The difficulty at this site is its mixed chemistry. Several arginines surround a greasy, partly aromatic hollow, and a pair of acids sits at one edge, so a binder has to bring negative charge, nonpolar bulk and hydrogen-bonding groups to a small area, each in its proper place. The target is holo-[acyl-carrier-protein] synthase, the enzyme that attaches the phosphopantetheine arm to acyl carrier protein. The binder is a nanobody. All structures here are computed models, and every binding outcome is a prediction scored from those modelled interfaces, not a measurement.

Residues are numbered sequentially along each chain as shown. The target sequence is: MKVIGIGIDVVEVDRIKSSVEEFSERFLNRVFTKSEQEYCHKQKMPELHLAARFAAKEAVAKAFGTGIGTELGWLDMEILRKESGEPEVQLRGDAKEYARQRRVKQIMVSLTHAKQYAAANAVILGT

The starting nanobody is: QVQLVESGGGLVQAGGSLRLSCAASRRTSSFYSMAWFRQAPGKEREFVAKIVIAGDITTYGDSVKGRFTISRDNAEYLVYLQMDSLKPEDTAVYYCAASERDSGSNQEFIFKYWGQGTQVTVSS

A model of the two together, with the target as the first chain:
Amino acid sequence: MKVIGIGIDVVEVDRIKSSVEEFSERFLNRVFTKSEQEYCHKQKMPELHLAARFAAKEAVAKAFGTGIGTELGWLDMEILRKESGEPEVQLRGDAKEYARQRRVKQIMVSLTHAKQYAAANAVILGT
Amino acid sequence: QVQLVESGGGLVQAGGSLRLSCAASRRTSSFYSMAWFRQAPGKEREFVAKIVIAGDITTYGDSVKGRFTISRDNAEYLVYLQMDSLKPEDTAVYYCAASERDSGSNQEFIFKYWGQGTQVTVSS
């Protein structure tokens, strides 16, 4: 098993807050799954959790080397939590087949946020 | 502060051409990408064209592909949108946008800096 790619992204939480205020459901529904929105809105400061997931999706797409686009769209990825509380990425739709074609076996992510910033990294493992 | 100022809008007959310019207060190489968006009355703002500054890599919206060309000048302060074979459906306010984010997405929320827009009206 080898590292296929690595990605990192950082985003200002105020950028995410502004996007929610300006675009409302259009931004939310284009970037986040319904489950992600429901989880984040239950949190004390939803913008922190939305920002972390935004960064995570950017980081995963960078690790694939494509960025967000045709092969990997915003809604082709879902950031979930394992029973341990650890974050997990689940690919959806055509992105699952794209990952299979790239011989991806595992996608690992780590997310964090502070008052002003959220950041994530991703490591893609395969054969 | 980043300032973007569009110019070159106006009234043009269908089938005609128009060139828009976007003047940036910083060198365009200080951004990752610059783009044009447009908004017709009653519609959402729509992606028109993007240039990734490193390598001048261009992307176009489906409705304008083959008719519009995005480019930038060698002095690195201007981005252009050459609009050919204009149709009444191209009537909109055209906005210049810029982003420092390394993102492949063409969504409007990727772009942090925006101009105030220039009106383009295409008559039948």

The third CDR loop does most of the work in the starting model. Binder F109 lies in the hollow formed by target F23, F27, V31, F54 and W74, and its backbone, like that of I110, hydrogen-bonds to target R15. Binder R101 forms salt bridges with target D9 and E58, reaches the backbone of V10 and rests against V11. Binder E108 pairs with target R26 and touches F23, while Q107 hydrogen-bonds to R30. Binder S103 hydrogen-bonds to target E58, D102 lies along K62, and S105 meets I68 and W74. From the framework, binder E44 contacts target R26 and forms a salt bridge with R30. This design is the first template.

The R101Y/S103H variant's binding to the target is predicted to fall far short of the template's, so neither swap is kept. In the template, R101 pairs with the target acids D9 and E58, and S103 hydrogen-bonds to E58. The variant's interface is too uncertain to show what replaces these contacts. Losing the arginine's positive charge beside two acids may contribute, but the two swaps cannot be separated.

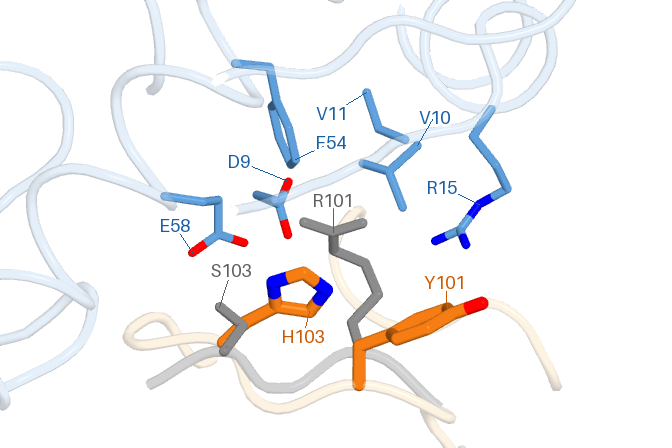
R101Y/S103H laid onto the earlier design's pose, with the old side chains in gray, the new ones in orange and target residues D9, V10, V11, R15, F54 and E58 in blue. The close-ups each come from a single predicted structure, whose polar contacts are dashed; only those that persist from model to model count as bonds in the text.

When introduced into this binder, E108D/I110F is predicted to impair binding to the target severely, and the template is unchanged. E108 had paired with target R26 and touched F23; I110 had offered a backbone hydrogen bond to R15. Aspartate keeps the negative charge and phenylalanine adds bulk, but the model settles on no reliable arrangement, so the contacts do not explain the loss or assign it to either swap.

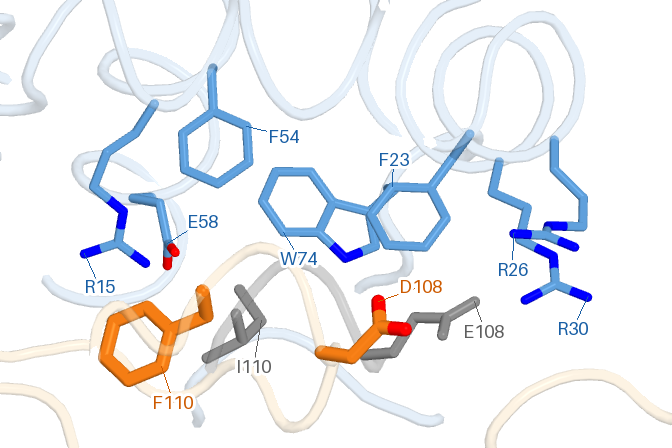
E108D/I110F, shown with target residues R15, F23, R26, R30, F54, E58 and W74.

As for Q107D, the binder ends up binding far better by prediction, and the swap is carried forward. Q107 made a neutral hydrogen bond to target R30; D107 makes a salt bridge with R30 and a hydrogen bond to W74. Binder F109 also comes to rest against R30, although E44 gives up its salt bridge there and S105 its hydrogen bond to W74. A likely reason is that a negative charge suits an arginine better than a neutral amide does.

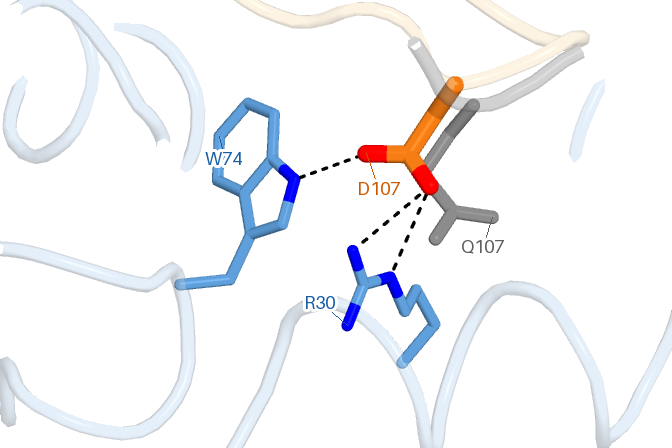
Q107D, shown with target residues R30 and W74.

Given R101Y/E108D, the model would expect binding that is improved, and both swaps join the template. Y101 replaces the arginine's salt bridges with a hydrogen bond to target D9 and broad contact with D9, V11, R15, F54 and E58. D108 keeps the salt bridge to R26 but no longer touches F23. The gain may come from the tyrosine pairing an aromatic ring with a polar group where the target offers both kinds of surface. Either swap could be responsible, and each was predicted to do badly in other company.

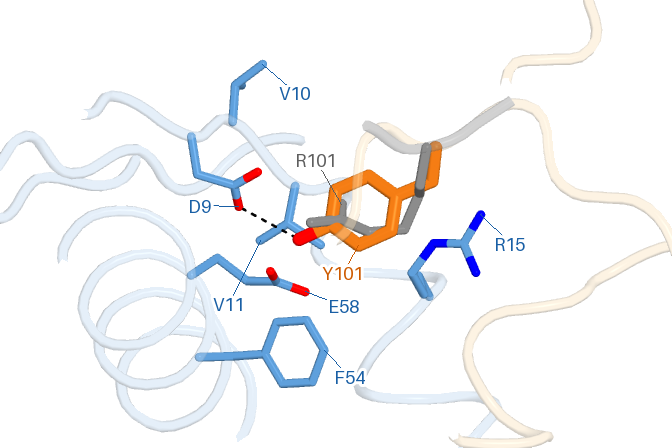
R101Y, shown with target residues D9, V10, V11, R15, F54 and E58.

Were the binder to take on S99D/G104A, the predicted result would be an improvement in binding, and both swaps are kept. S99 had only grazed target R15, whereas D99 forms a salt bridge with it. A104 preserves the backbone hydrogen bonds to E58 and I68 and adds side-chain contact with G67 and I68. Added charge pairing and a little nonpolar contact both plausibly help, in shares that remain unknown.

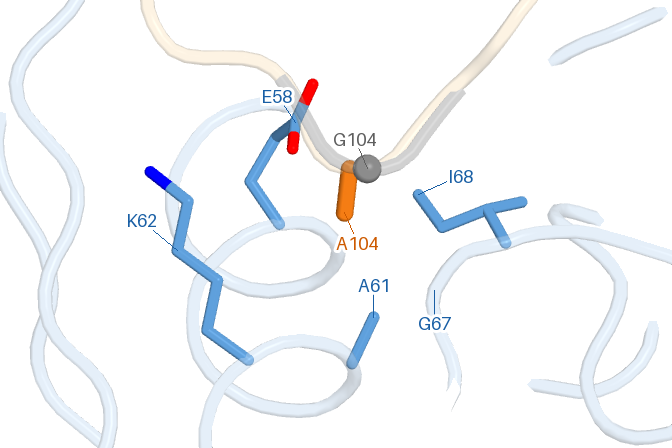
G104A, shown with target residues E58, A61, K62, G67 and I68.

The Y101M/S103A variant's binding to the target is predicted to be far weaker than the template's, so the template stands. Y101 had hydrogen-bonded to target D9 and lain against V11, R15 and F54; M101 merely grazes V10. A103 loses the serine's hydrogen bond to E58. Both new side chains are nonpolar and cannot replace those hydrogen bonds, which probably matters, though the pair hides which loss is greater.

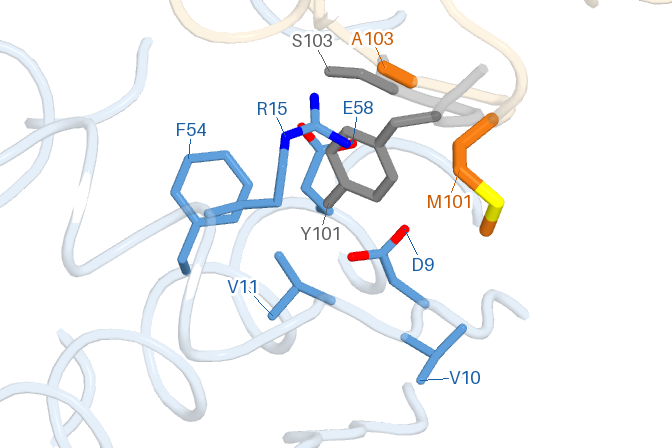
Y101M/S103A, shown with target residues D9, V10, V11, R15, F54 and E58.

When introduced into this binder, Y101D/F109I is predicted to impair binding to the target heavily, and it is not adopted. D101 gains a salt bridge with target R15 but loses the tyrosine's contacts with D9, V11 and F54. I109 touches only F27 and R30, where the phenylalanine had also met F23, V31, F54 and W74. The smaller, non-aromatic side chain seems to fill the hollow poorly.

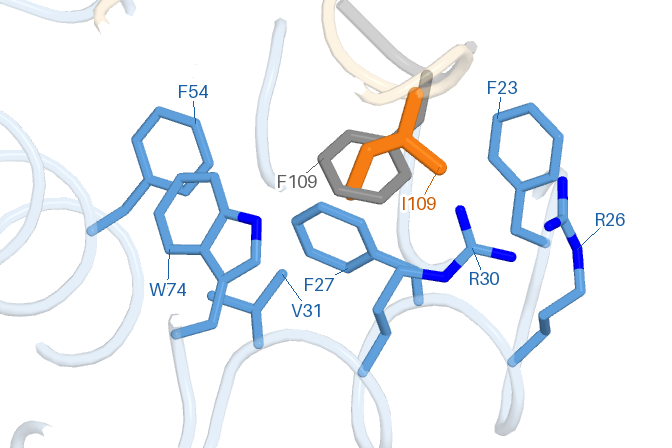
F109I, shown with target residues F23, R26, F27, R30, V31, F54 and W74.

As for Y101D on its own, the binder ends up binding worse by prediction, and the tyrosine stays. The same salt bridge with target R15 forms, and the same contacts with D9, V11 and F54 disappear. Binder D102 also drops its backbone hydrogen bond to K62 and comes near D9, acid against acid. One charge pair apparently does not repay the lost tyrosine contacts. Since this loss is milder than that of Y101D/F109I, the isoleucine appears to do harm of its own.

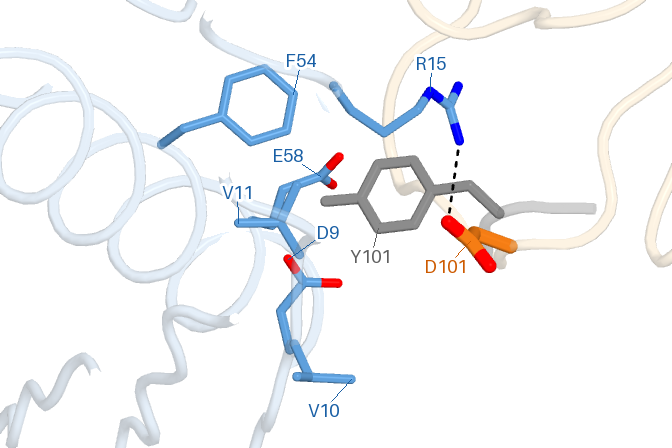
Y101D, shown with target residues D9, V10, V11, R15, F54 and E58.

Given S105D/D107L, the model would expect binding that is greatly diminished, so neither swap is retained. D105 keeps the serine's contacts with target I68 and W74 and adds a hydrogen bond to W74. L107 still touches R30 and W74 but has no charge to pair with the arginine, a probable part of the loss. Binder F109 also slips away from V31 and W74. The effect of S105D alone is not revealed.

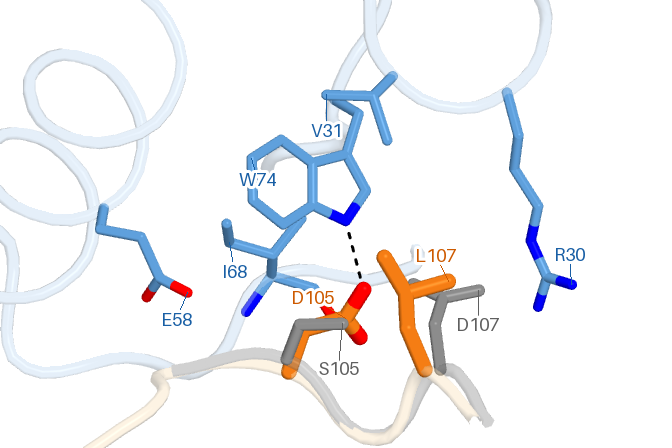
S105D/D107L, shown with target residues R30, V31, E58, I68 and W74.

Were the binder to take on S105G/K112V, the predicted result would be a large loss of binding, and the template is unchanged. G105 has no side chain to hold the serine's contacts with target I68 and W74. V112 removes a positive charge that sat close to R15, yet this relief brings no predicted benefit overall. Binder Y101 also loses its contacts with D9 and V11. The missing side chain at 105 may be to blame, but the swaps are not separated.

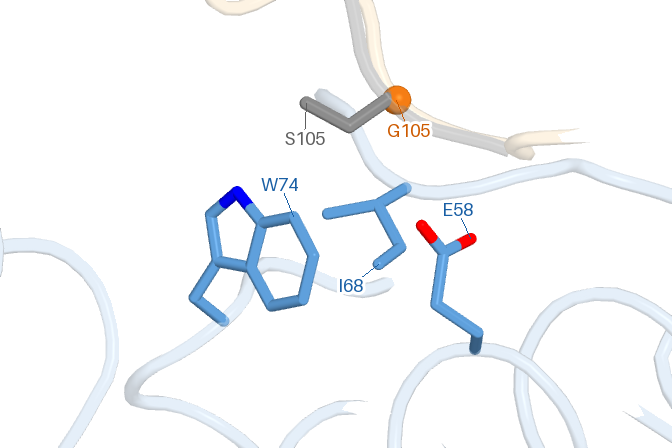
S105G, shown with target residues E58, I68 and W74.

The D107A variant's binding to the target is predicted to be weaker than the template's, so the aspartate remains. A107 only brushes target R30, having lost both the salt bridge there and the hydrogen bond to W74. Neighbours partly step in: binder S105 hydrogen-bonds to W74, and D108 pairs with R30. The shortfall suggests that a charge at 107 itself is worth having.

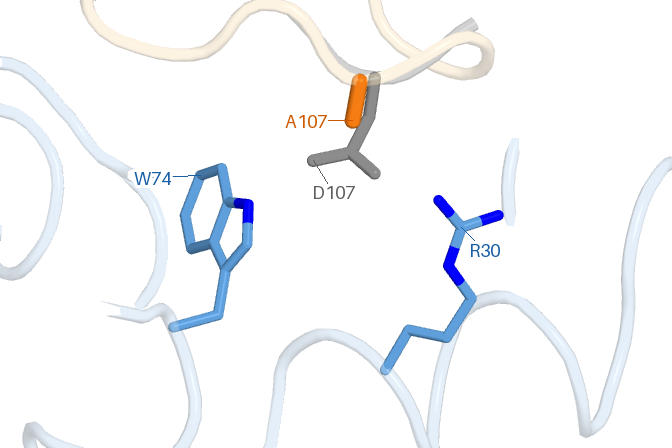
D107A, shown with target residues R30 and W74.

When introduced into this binder, D99N is predicted to impair binding to the target severely, and it is set aside. D99 forms a salt bridge with target R15; asparagine is similar in size but neutral, so it cannot. That lost charge is the likeliest reason, although the variant's own contacts are too poorly defined to confirm it.

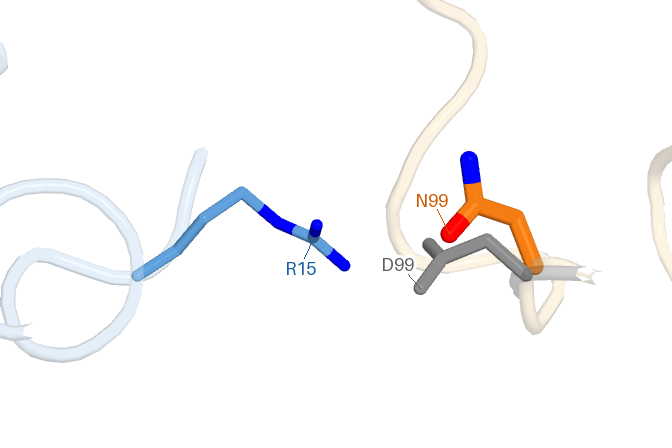
D99N laid onto the earlier design's pose, shown with target residue R15.

As for F109Y, the binder ends up binding far worse by prediction, and the phenylalanine stays. Y109 still lies against target F23, F27 and V31 and gains a hydrogen bond to W74, but its packing against R30, F54 and W74 is gone. The added hydroxyl is probably unwelcome in so nonpolar a hollow, even with a hydrogen-bonding partner.

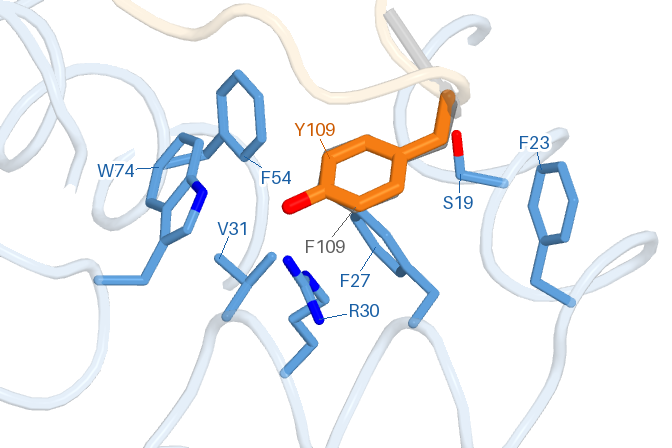
F109Y, shown with target residues S19, F23, F27, R30, V31, F54 and W74.

Given Y101N/A104I, the model would expect binding that is diminished, and neither swap is taken up. N101 only skims target R15, losing the tyrosine's contacts with D9, V11 and F54. I104 keeps a backbone hydrogen bond to E58 and touches A61, K62 and G67, but the contacts with I68 vanish. Asparagine is polar but lacks an aromatic ring, which may explain part of the loss; the isoleucine's share is unclear.

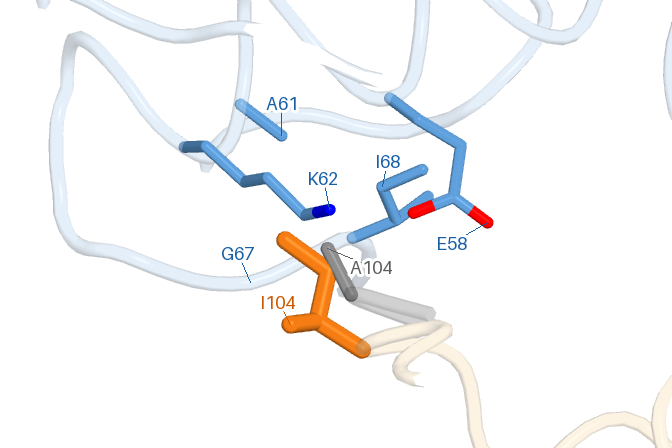
A104I, shown with target residues E58, A61, K62, G67 and I68.

Were the binder to take on A104S, the predicted result would be a large loss of binding, so the alanine is kept. The whole pose shifts, and S104 holds none of the contacts that A104 made with target E58, G67 and I68. Serine is nearly as small as alanine but polar, which may suit this spot less well. The contacts do not show why so modest a change moves the binder.

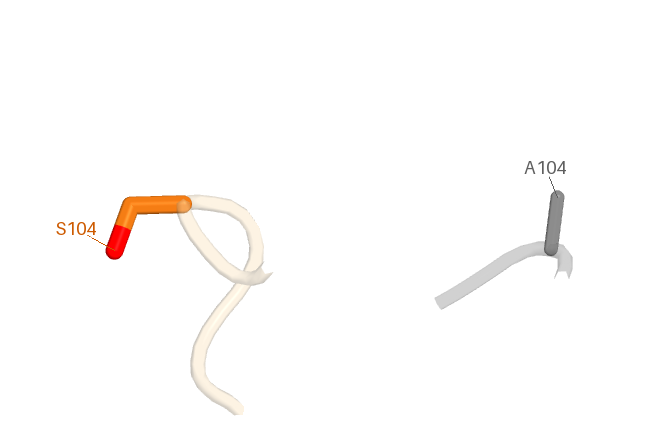
A104S, with the old binder laid onto the new pose and no target residue close enough to be drawn.

The D99W/F109V variant's binding to the target is predicted to be far below the template's, and the template holds. Tryptophan cannot form the salt bridge that D99 makes with target R15, and valine is much smaller than the phenylalanine that fills the hollow. Either change could plausibly hurt, but the model gives no dependable view of the new contacts.

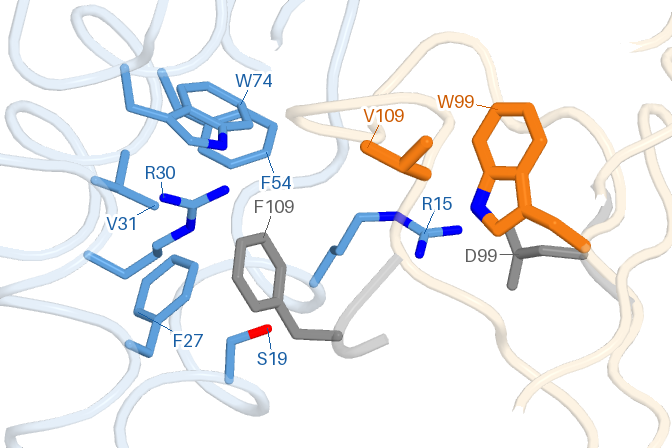
D99W/F109V laid onto the earlier design's pose, shown with target residues R15, S19, F27, R30, V31, F54 and W74.

When introduced into this binder, D99E/D102N is predicted to impair binding to the target severely, and both aspartates remain. D99 pairs with target R15, and D102 pairs with K62 while also hydrogen-bonding to it through its backbone. Glutamate keeps its charge but is longer; asparagine gives its charge up. The lost charge opposite K62 may matter, though the uncertain interface leaves the two effects tangled.

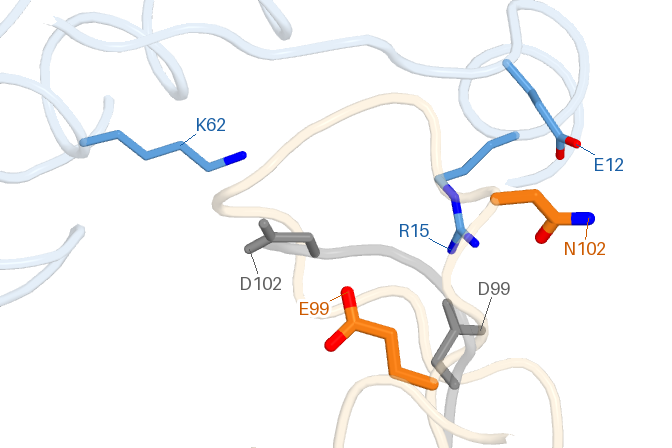
D99E/D102N laid onto the earlier design's pose, shown with target residues E12, R15 and K62.

As for D107N/D108L, the binder ends up binding far worse by prediction, and neither swap is kept. D107 and D108 form salt bridges with target R30 and R26, and D107 also hydrogen-bonds to W74. Both replacements are uncharged, so losing two negative charges beside two arginines is a reasonable explanation, although no trustworthy new contacts can be read.

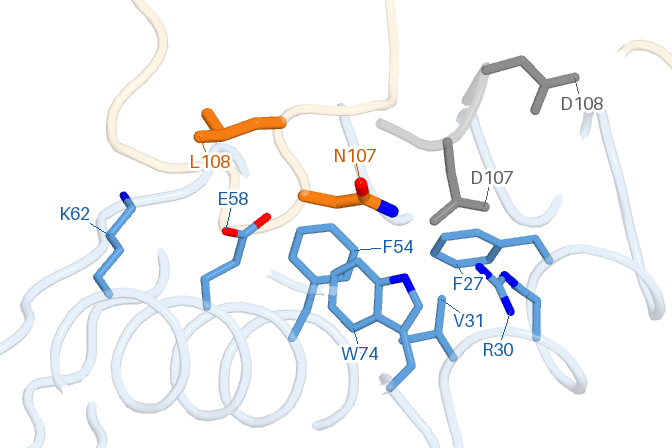
D107N/D108L laid onto the earlier design's pose, shown with target residues F27, R30, V31, F54, E58, K62 and W74.

The best design overall is therefore the template carrying S99D, R101Y, G104A, Q107D and E108D, predicted to bind far better than the starting nanobody: QVQLVESGGGLVQAGGSLRLSCAASRRTSSFYSMAWFRQAPGKEREFVAKIVIAGDITTYGDSVKGRFTISRDNAEYLVYLQMDSLKPEDTAVYYCAADEYDSASNDDFIFKYWGQGTQVTVSS

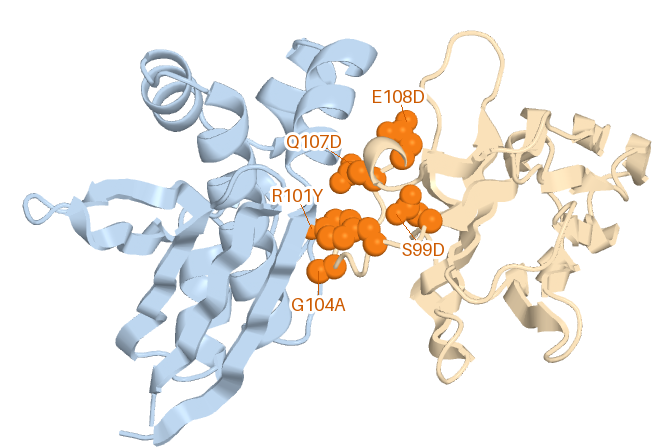
The whole final complex, with the target in pale blue, the binder in pale orange and the side chains that differ from the start as orange spheres.

Overall, the predictions favor a CDR3 that sets acids against the target's arginines and an aromatic ring in its hollow. At binder position 109, they favor phenylalanine: tyrosine alone is strongly disfavored, and isoleucine and valine fare badly in combinations. At 107, aspartate facing target R30 has the clearest support, since it beats both glutamine and alanine in single swaps. At 99, aspartate facing R15 is favored over neutral asparagine; glutamate was tried only alongside D102N. At 108, an acid facing R26 looks useful, but aspartate was never compared with glutamate alone.

At 101, tyrosine suits the mixed surface of D9, V11, R15 and F54. Aspartate is worse there on its own, and methionine and asparagine do poorly in pairs. At 104, alanine is favored over serine, while the verdict on isoleucine is clouded by its partner. Serines at 103 and 105, aspartate at 102 and isoleucine at 110 are sensible to keep, but their replacements were tested only in pairs. What to avoid, on these predictions, is removing the acids that face the arginines, putting a polar group on the ring in the hollow, or trading tyrosine 101 for a lone charge.